Our starting design is a nanobody, modelled against a phage protein with all three CDRs and part of its framework in contact.

The target sequence: MAKYRKKPVEVEAFLFDVDPAPDWFIEKTNSREIVLGYEMDSVFCLIPTLEGQMYGSAGDYIIKGIQGEIYPCKADIFEATYEKVE

The starting nanobody: QVQLVESGGGLVQAGGSLRLSCAASGSSFKAYSAGWYRQAPGKQRELVATIFSFGKEIYADSVKGRFTISRDNAKNTVYLQMNSLKPEDTAVYYCRHGVREKKRLEYYWGQGTQVTVSS

Here is the predicted structure of the unmutated complex.
């Protein structure tokens, strides 16, 4: 039985509606590929992905993957699966 | 600690204008989002306008084209310019500021300022 080890990768990420947004996110909101909206008392973003349109809430991480794909991730999931590399 | 102080409310005739101000201490609007909310008697508090840290603005449909949110980072103040006011705009207006504290989003609210629009 062959064993494999996954190659390590680094991604860019920020907390939506919390951290300053990076240029790659801002550019997508300017082009309206990423749509900004609101509910009663909070803001959200809609992000197109290969699996469909995903909903990013305030306080979620927005991730830019190594192939440039952008997607949201719940903060607790992100913090359990990623570490800051600085 | 974060404190928000609203000002600029009052009584105005329909068709008139008011400018609300929200000054922050203990946090910077430059780094975080800020917004204006309102609550009329017997109704739920609703979003009026928000401005993201990166400058994009969102407005409730009921106020689009009449209200403008803006930010003055030097004065650490967020404004709401309200034009073409209608009686249905009568409400207590609240400033809200979201900040990141220990990886958590925390919201702070001002005391509210009354806006009354007479017909």
């Amino acid at each position: 039985m062959a064993k494999y080890r996954k190659k390590p990768v680094e991604v860019e990420a920020f907390l939506f509606d919390v951290d300053p947004a990076p240029d790659w996110f801002i550019e997508k909101t300017n082009s309206r590929e990423i749509v900004l909206g609101y509910e009663m008392d909070s803001v959200f973003c809609l992000i197109p992905t290969l699996e469909g349109q995903m909903y990013g809430s305030a306080g979620d991480y927005i991730i830019k993957g190594i192939q440039g794909e952008i997607y949201p991730c719940k903060a607790d999931i992100f913090e359990a699966t990623y570490e800051k590399v600085e | 600690q974060v404190q928000l102080v609203e000002s600029g409310g009052g009584l105005v005739q329909a068709g008139g204008s008011l400018r609300l101000s929200c000054a922050a201490s203990g946090s910077s609007f430059k780094a975080y989002s800020a917004g204006w909310y309102r609550q009329a008697p017997g109704k739920q508090r609703e979003l009026v306008a928000t401005i993201f840290s990166f400058g994009k603005e969102i407005y409730a449909d009921s106020v689009k084209g009449r209200f403008t949110i803006s930010r003055d980072n030097a004065k650490n103040t967020v404004y709401l310019q309200m034009n073409s006011l209608k009686p249905e705009d009568t409400a207590v207006y609240y400033c809200r500021h979201g900040v990141r504290e220990k990886k958590r989003l925390e919201y702070y609210w001002g005391q509210g300022t009354q806006v009354t629009v007479s017909s």

Residues are numbered sequentially along each chain, without an antibody numbering scheme. Every structure and outcome we discuss is computed, and none is measured.

CDR2 covers a hydrophobic patch that includes the target's Phe16, Phe25, Ile26, Leu36 and Val43. CDR1 and CDR3 meet the target's loop from Asp17 to Asp19, while the framework lies along its Tyr38, Met40 and Asp41. Each candidate is made from the best design so far, the incumbent, and compared with it.

## Candidate 1: Phe54Trp and Gly98Ser

Phe54, in CDR2, rests against the target's Ala21, Phe25, Ile26 and Leu36. Gly98, in CDR3, has no lasting contact.

With both changed, the candidate is predicted to bind more tightly and becomes the incumbent. Trp54 keeps the first three partners, and Ser98 hydrogen bonds to the backbone of the target's Asp17, although the binder's Lys56 loses the target's Thr29 and Asn30. The broader ring or the added hydrogen bond could be responsible.

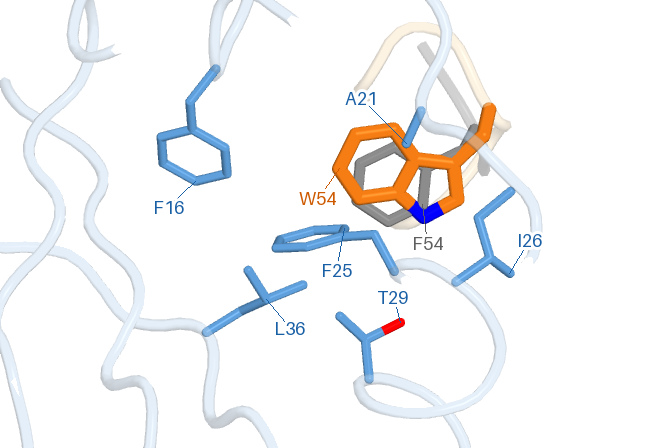
Phe54Trp beside the target's Ala21, Phe25, Ile26 and Leu36, with the old side chain gray, the new one orange and target residues blue. These views use one predicted model apiece and draw its polar contacts as dashes; a bond that most other predictions lack is treated as absent in the text.

## Candidate 2: Ser33Lys

Ser33, in CDR1, sits against the target's Asp17 and hydrogen bonds to it.

The lysine version is far inferior by the score, and the model cannot place it reliably. Although its charge complements aspartate, lysine is probably too long for a space that serine fits closely.

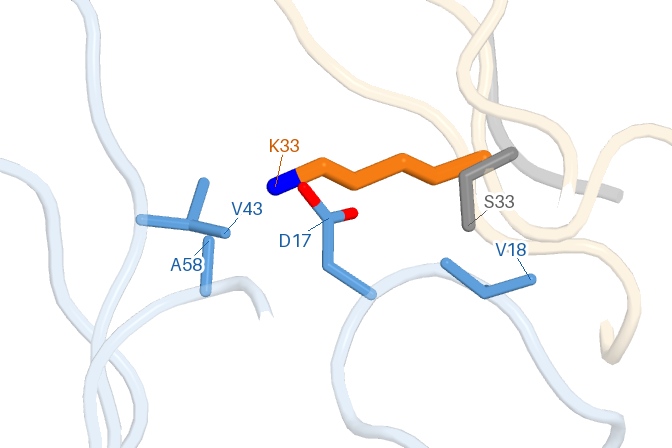
Ser33Lys, overlaid on the earlier pose, near the target's Asp17 and Val18.

## Candidate 3: Ser53Tyr

Ser53, in CDR2, hydrogen bonds to the backbone of the target's Asp19.

Predicted binding is much weaker, with no dependable arrangement of the complex. Tyrosine also has a hydroxyl, but carries it beyond a bulky ring, which likely cannot fit so near the target's main chain.

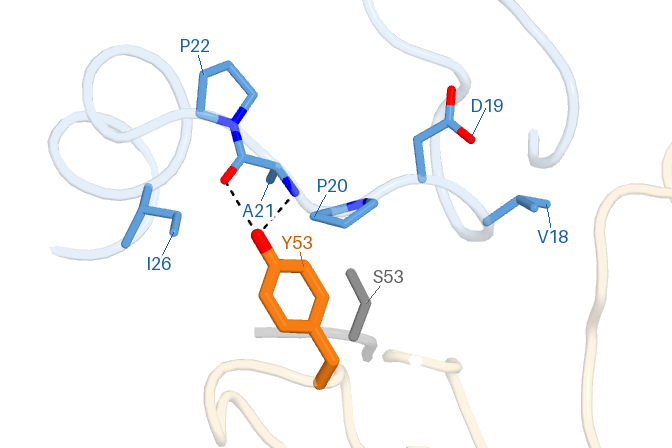
Ser53Tyr beside the target's Asp19, Pro20 and Ala21.

## Candidate 4: Ile58Pro

Ile58, in CDR2, lies along the target's strand at Leu36, Gly37 and Tyr38.

By the score this candidate is greatly inferior, and its docking is uncertain. Proline offers less hydrophobic reach and lacks a backbone NH, so it may both thin the contact and distort the binder's own strand.

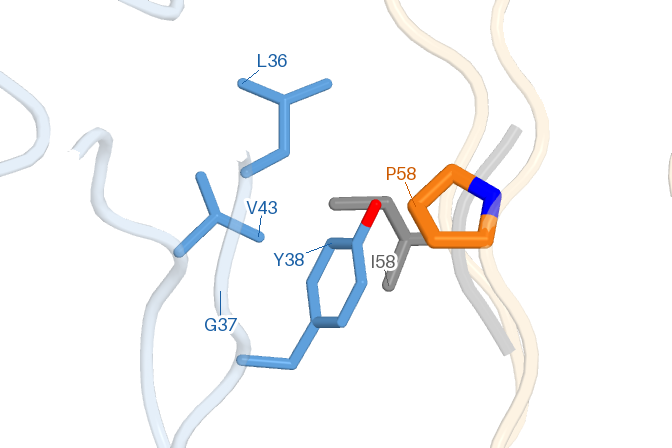
Ile58Pro next to the target's Leu36, Gly37 and Tyr38.

## Candidate 5: Tyr32Phe, Ser33Ala and Arg104His

In CDR1, Tyr32 touches the target's Val18 and Ser33 bonds to its Asp17. In CDR3, Arg104 meets the target's Ala75 and forms a salt bridge with its Glu79.

The trio is predicted to bind much more weakly, and no trustworthy pose emerges. Two hydroxyls and a charge go at once, so we cannot assign blame. Losing the Ser33 hydrogen bond would, however, fit the lysine result too.

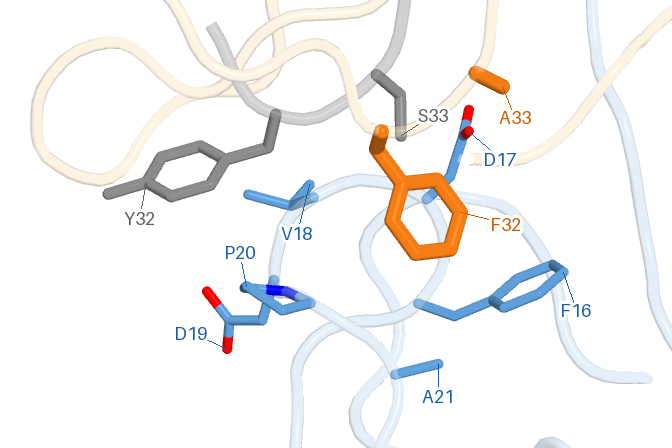
Tyr32Phe and Ser33Ala beside the target's Asp17, Val18 and Asp19.

## Candidate 6: Leu105Ala

Leu105, in CDR3, contacts the target's Val18, Ala58 and Gly59.

The alanine variant is superior by the score and takes over as incumbent. Ala105 only grazes the target, while the binder's Arg104 gains contact with the target's Asp76. The binder's Arg96 loses a hydrogen bond to the target's Asp41 backbone, and Arg100 leaves the target's Val18. Perhaps removing bulk lets CDR3 settle more comfortably.

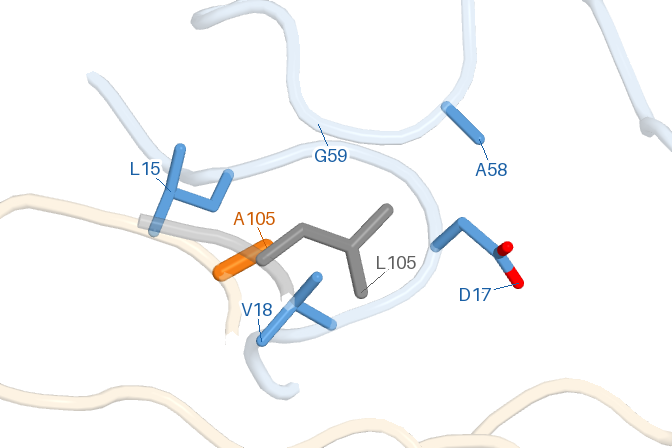
Leu105Ala near the target's Leu15, Val18, Ala58 and Gly59.

## Candidate 7: Trp54Ile

Trp54 covers the target's Ala21, Phe25 and Ile26.

With isoleucine, the design is expected to bind far more weakly. Only the Ile26 contact survives, and the binder's Ile58 loses the target's Gly37 and Tyr38; a hydrogen bond regained by Lys56 does not compensate. Hydrophobicity alone seems insufficient here, since phenylalanine and tryptophan both span a patch that isoleucine cannot.

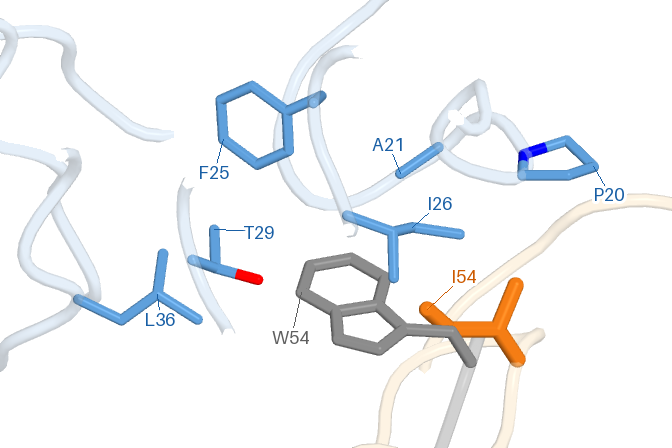
Trp54Ile facing the target's Ala21, Phe25 and Ile26.

## Candidate 8: Phe29Ser and Ala31Ile

Neither of these CDR1 residues makes a persistent contact with the target.

The score is essentially level, so the incumbent stays. Neither replacement engages the target either, which probably explains the indifference.

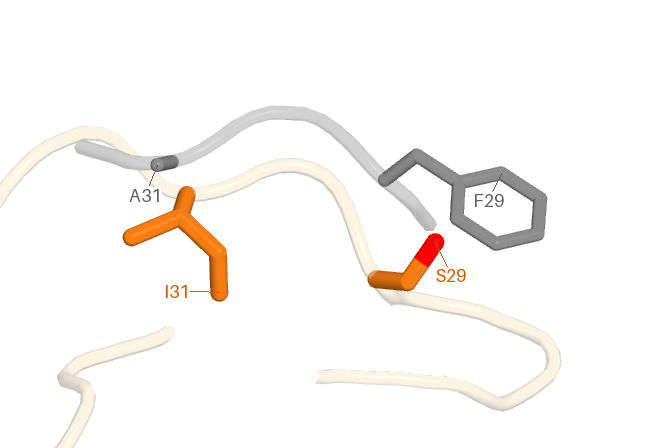
Ala31Ile and Phe29Ser, with no target residue near enough to draw.

## Candidate 9: Arg100Tyr and Tyr107Leu

Arg100, in CDR3, touches the target's Leu15, forms a salt bridge with its Asp19 and hydrogen bonds to its Tyr61. Tyr107, in the same loop, only brushes the surface around the target's Val18 and Gly59.

This pair is far inferior by the score and leaves the pose unresolved. Losing the charge opposite Asp19 is the likelier cause, though the two changes are not separated.

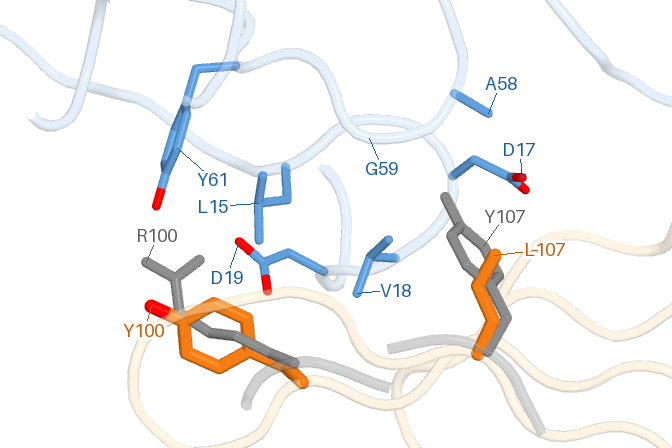
Arg100Tyr and Tyr107Leu, overlaid on the earlier pose, near the target's Leu15, Asp19, Gly59 and Tyr61.

## Candidate 10: Arg96Lys

In the incumbent, Arg96 of CDR3 forms a salt bridge with the target's Asp17.

Predicted binding is about the same, and the change is not kept. Lys96 makes only glancing contact with the target's Asp17 and Asp41, while the binder's Tyr107 gains a hydrogen bond to the target's Gly59 backbone. That bond, or the retained charge, may offset the lost bridge.

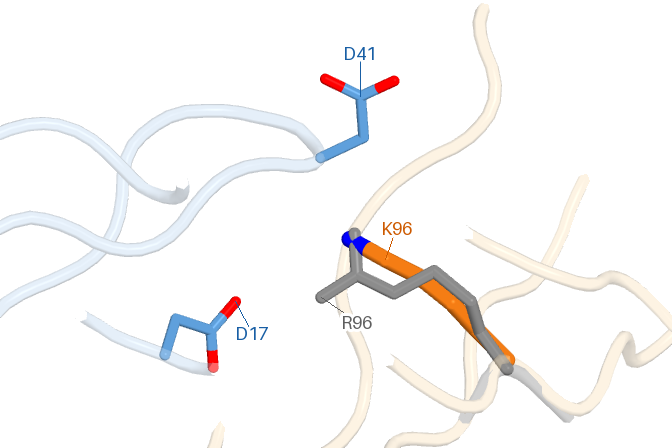
Arg96Lys with the target's Asp17 and Asp41.

## Candidate 11: Tyr59His and Arg104Lys

Tyr59, in CDR2, skims the target's Tyr38. Arg104 lies against the target's helix at Ala75, Asp76 and Glu79, with a salt bridge to the last.

The candidate ties with the incumbent, which remains. His59 is equally peripheral, and Lys104 touches both acidic residues without the salt bridge, suggesting that this bond is dispensable.

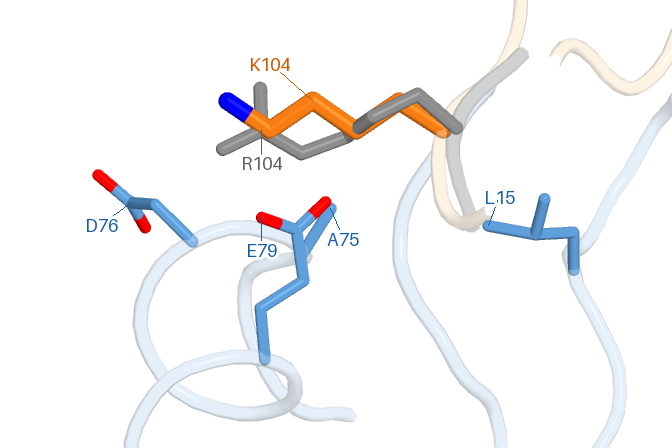
Arg104Lys near the target's Ala75, Asp76 and Glu79.

## Candidate 12: Phe29Ser, Lys103Gly and Glu106Lys

Phe29 in CDR1 and Glu106 in CDR3 have no stable target partners. Lys103, also in CDR3, touches the target's Glu79 and uses its backbone to hydrogen bond with the target's Tyr61.

Tighter binding is predicted, and all three changes enter the incumbent. Gly103 keeps the backbone bond, while Ser29 and Lys106 remain out of contact, so the contacts do not explain the gain. Added loop flexibility, or more positive charge near an acidic target, might contribute.

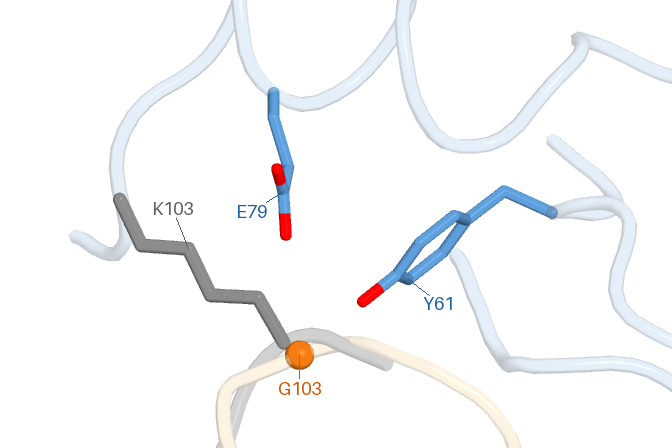
Lys103Gly beside the target's Tyr61 and Glu79.

## Candidate 13: Lys30Ser, Ala31Ile and Glu57Ile

Lys30 in CDR1 and Glu57 in CDR2 stand clear of the target, and Ala31 now lightly touches its Val18 and Pro20.

The score hardly moves, and we keep the incumbent. Ile31 settles against the target's Pro20, while the binder's Leu47 and Thr50 lose the target's Asp41 and Val43, respectively. These small shifts may cancel.

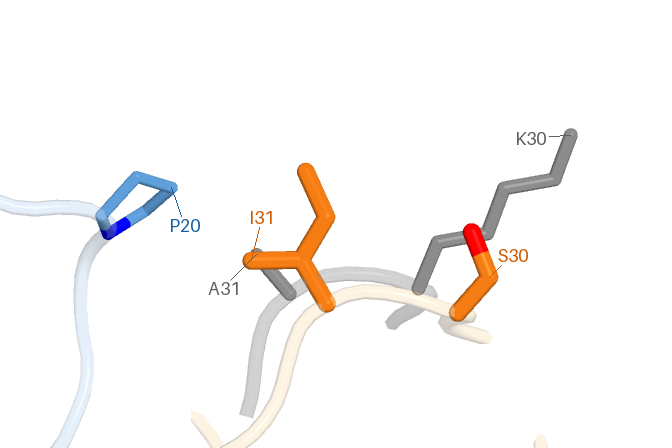
Ala31Ile and Lys30Ser, with the target's Pro20.

## Candidate 14: Lys56Ala

Lys56, in CDR2, leans on the target's Leu36.

Alanine leaves predicted binding roughly unchanged and is not adopted. It scarcely reaches Leu36, but the binder's Trp54 picks up that contact and Ile58 gains the target's Val43. The neighbors appear able to cover for the missing side chain.

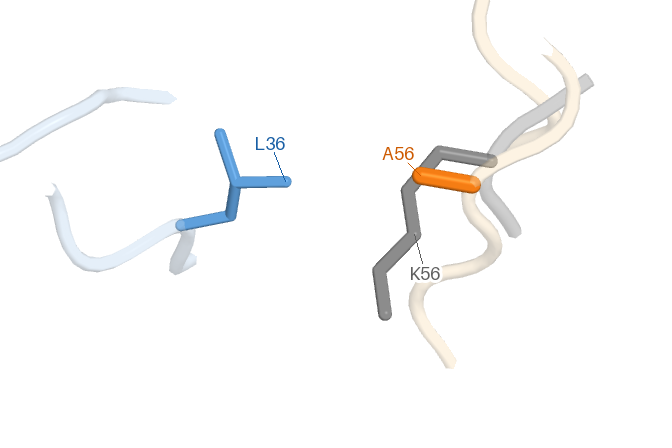
Lys56Ala next to the target's Leu36.

## Candidate 15: Ala31Ile

Ala31, at the fringe of the target's Val18 and Pro20, now changes alone.

The result is level by the score, and alanine stays. This time Ile31 holds no consistent contact, so its earlier meeting with Pro20 was probably incidental.

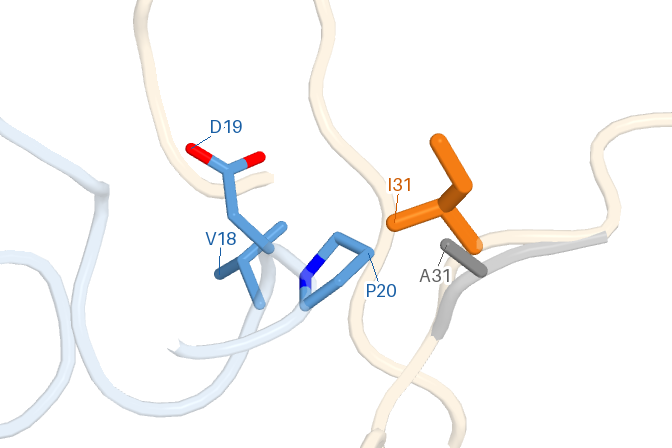
Ala31Ile near the target's Val18, Asp19 and Pro20.

## Candidate 16: Phe52His, Tyr59Ala and Arg104Lys

Phe52, in CDR2, nestles against the target's Phe16, Asp17 and Val43. Tyr59 grazes the target's Tyr38, and Arg104 bridges to its Glu79.

The combination is predicted to bind far more weakly. His52 makes only faint contacts, and the binder's Ser53 loses its hydrogen bond to the target's Asp19. Lys104 keeps the salt bridge, and Ala59 stays marginal. Because positions 59 and 104 tolerated changes earlier, suspicion falls on the polar histidine in a hydrophobic patch, though it is not tested alone.

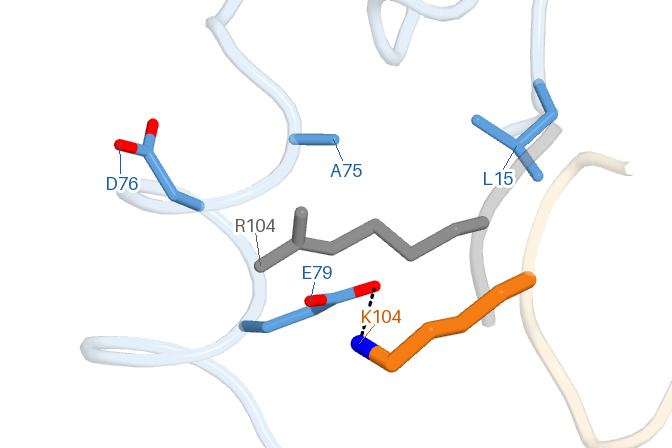
Arg104Lys with the target's Ala75, Asp76 and Glu79.

## Candidate 17: Tyr59Leu, Arg100Lys and Arg104Ser

Tyr59 sits at the edge of the target's Tyr38. Arg100 and Arg104 form salt bridges with the target's Asp19 and Glu79, respectively.

The score is comparable, so the incumbent stands. Leu59 remains peripheral and Ser104 gives up its bridge, but Lys100 preserves the one to Asp19, along with contact to the target's Leu15. Charge appears to matter more at position 100 than at 104.

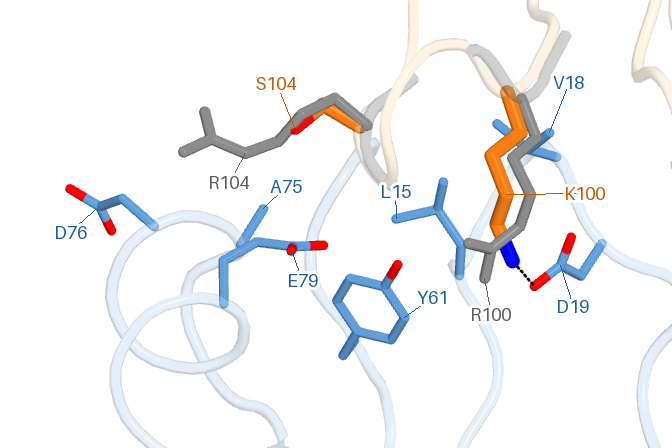
Arg100Lys and Arg104Ser near the target's Leu15, Asp19, Ala75 and Glu79.

## What this target wants

The best design overall is candidate 12, which carries Phe29Ser, Phe54Trp, Gly98Ser, Lys103Gly, Leu105Ala and Glu106Lys. It is far superior to the start by the score, and its interface is modelled with confidence.

The final nanobody: QVQLVESGGGLVQAGGSLRLSCAASGSSSKAYSAGWYRQAPGKQRELVATIFSWGKEIYADSVKGRFTISRDNAKNTVYLQMNSLKPEDTAVYYCRHSVREKGRAKYYWGQGTQVTVSS

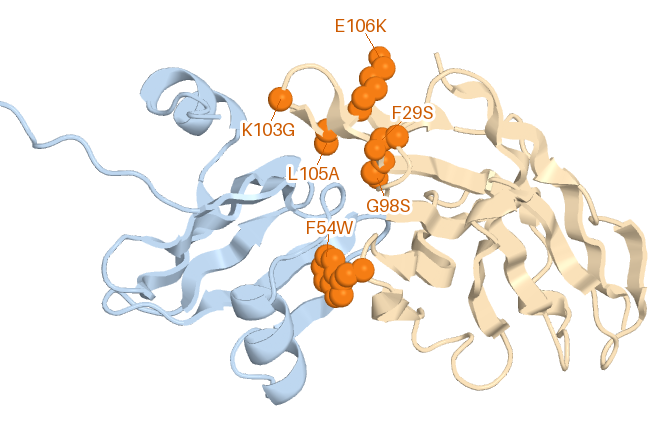
The final complex, with the target pale blue, the binder pale orange and side chains that differ from the start as orange spheres.

The predictions favor a hydrophobic CDR2: a broad aromatic ring at binder position 54 over the target's Ala21, Phe25 and Ile26, probably phenylalanine at 52, and isoleucine at 58 along the target's strand. Framework residues, including Tyr37 and Leu47, extend the interface, but go untested.

Against the target's loop from Asp17 to Asp19, they favor small hydrogen-bonding serines at binder positions 33 and 53 and, apparently, a positive charge at 100. Alanine is preferred to leucine at 105, while positions 29, 31, 56, 59 and 104 look comparatively forgiving.

They argue against bulk at 33 or 53, proline at 58 and a smaller aliphatic side chain at 54. With less certainty, because those changes come in groups, they also argue against a polar ring at 52 and against removing the charge at 100.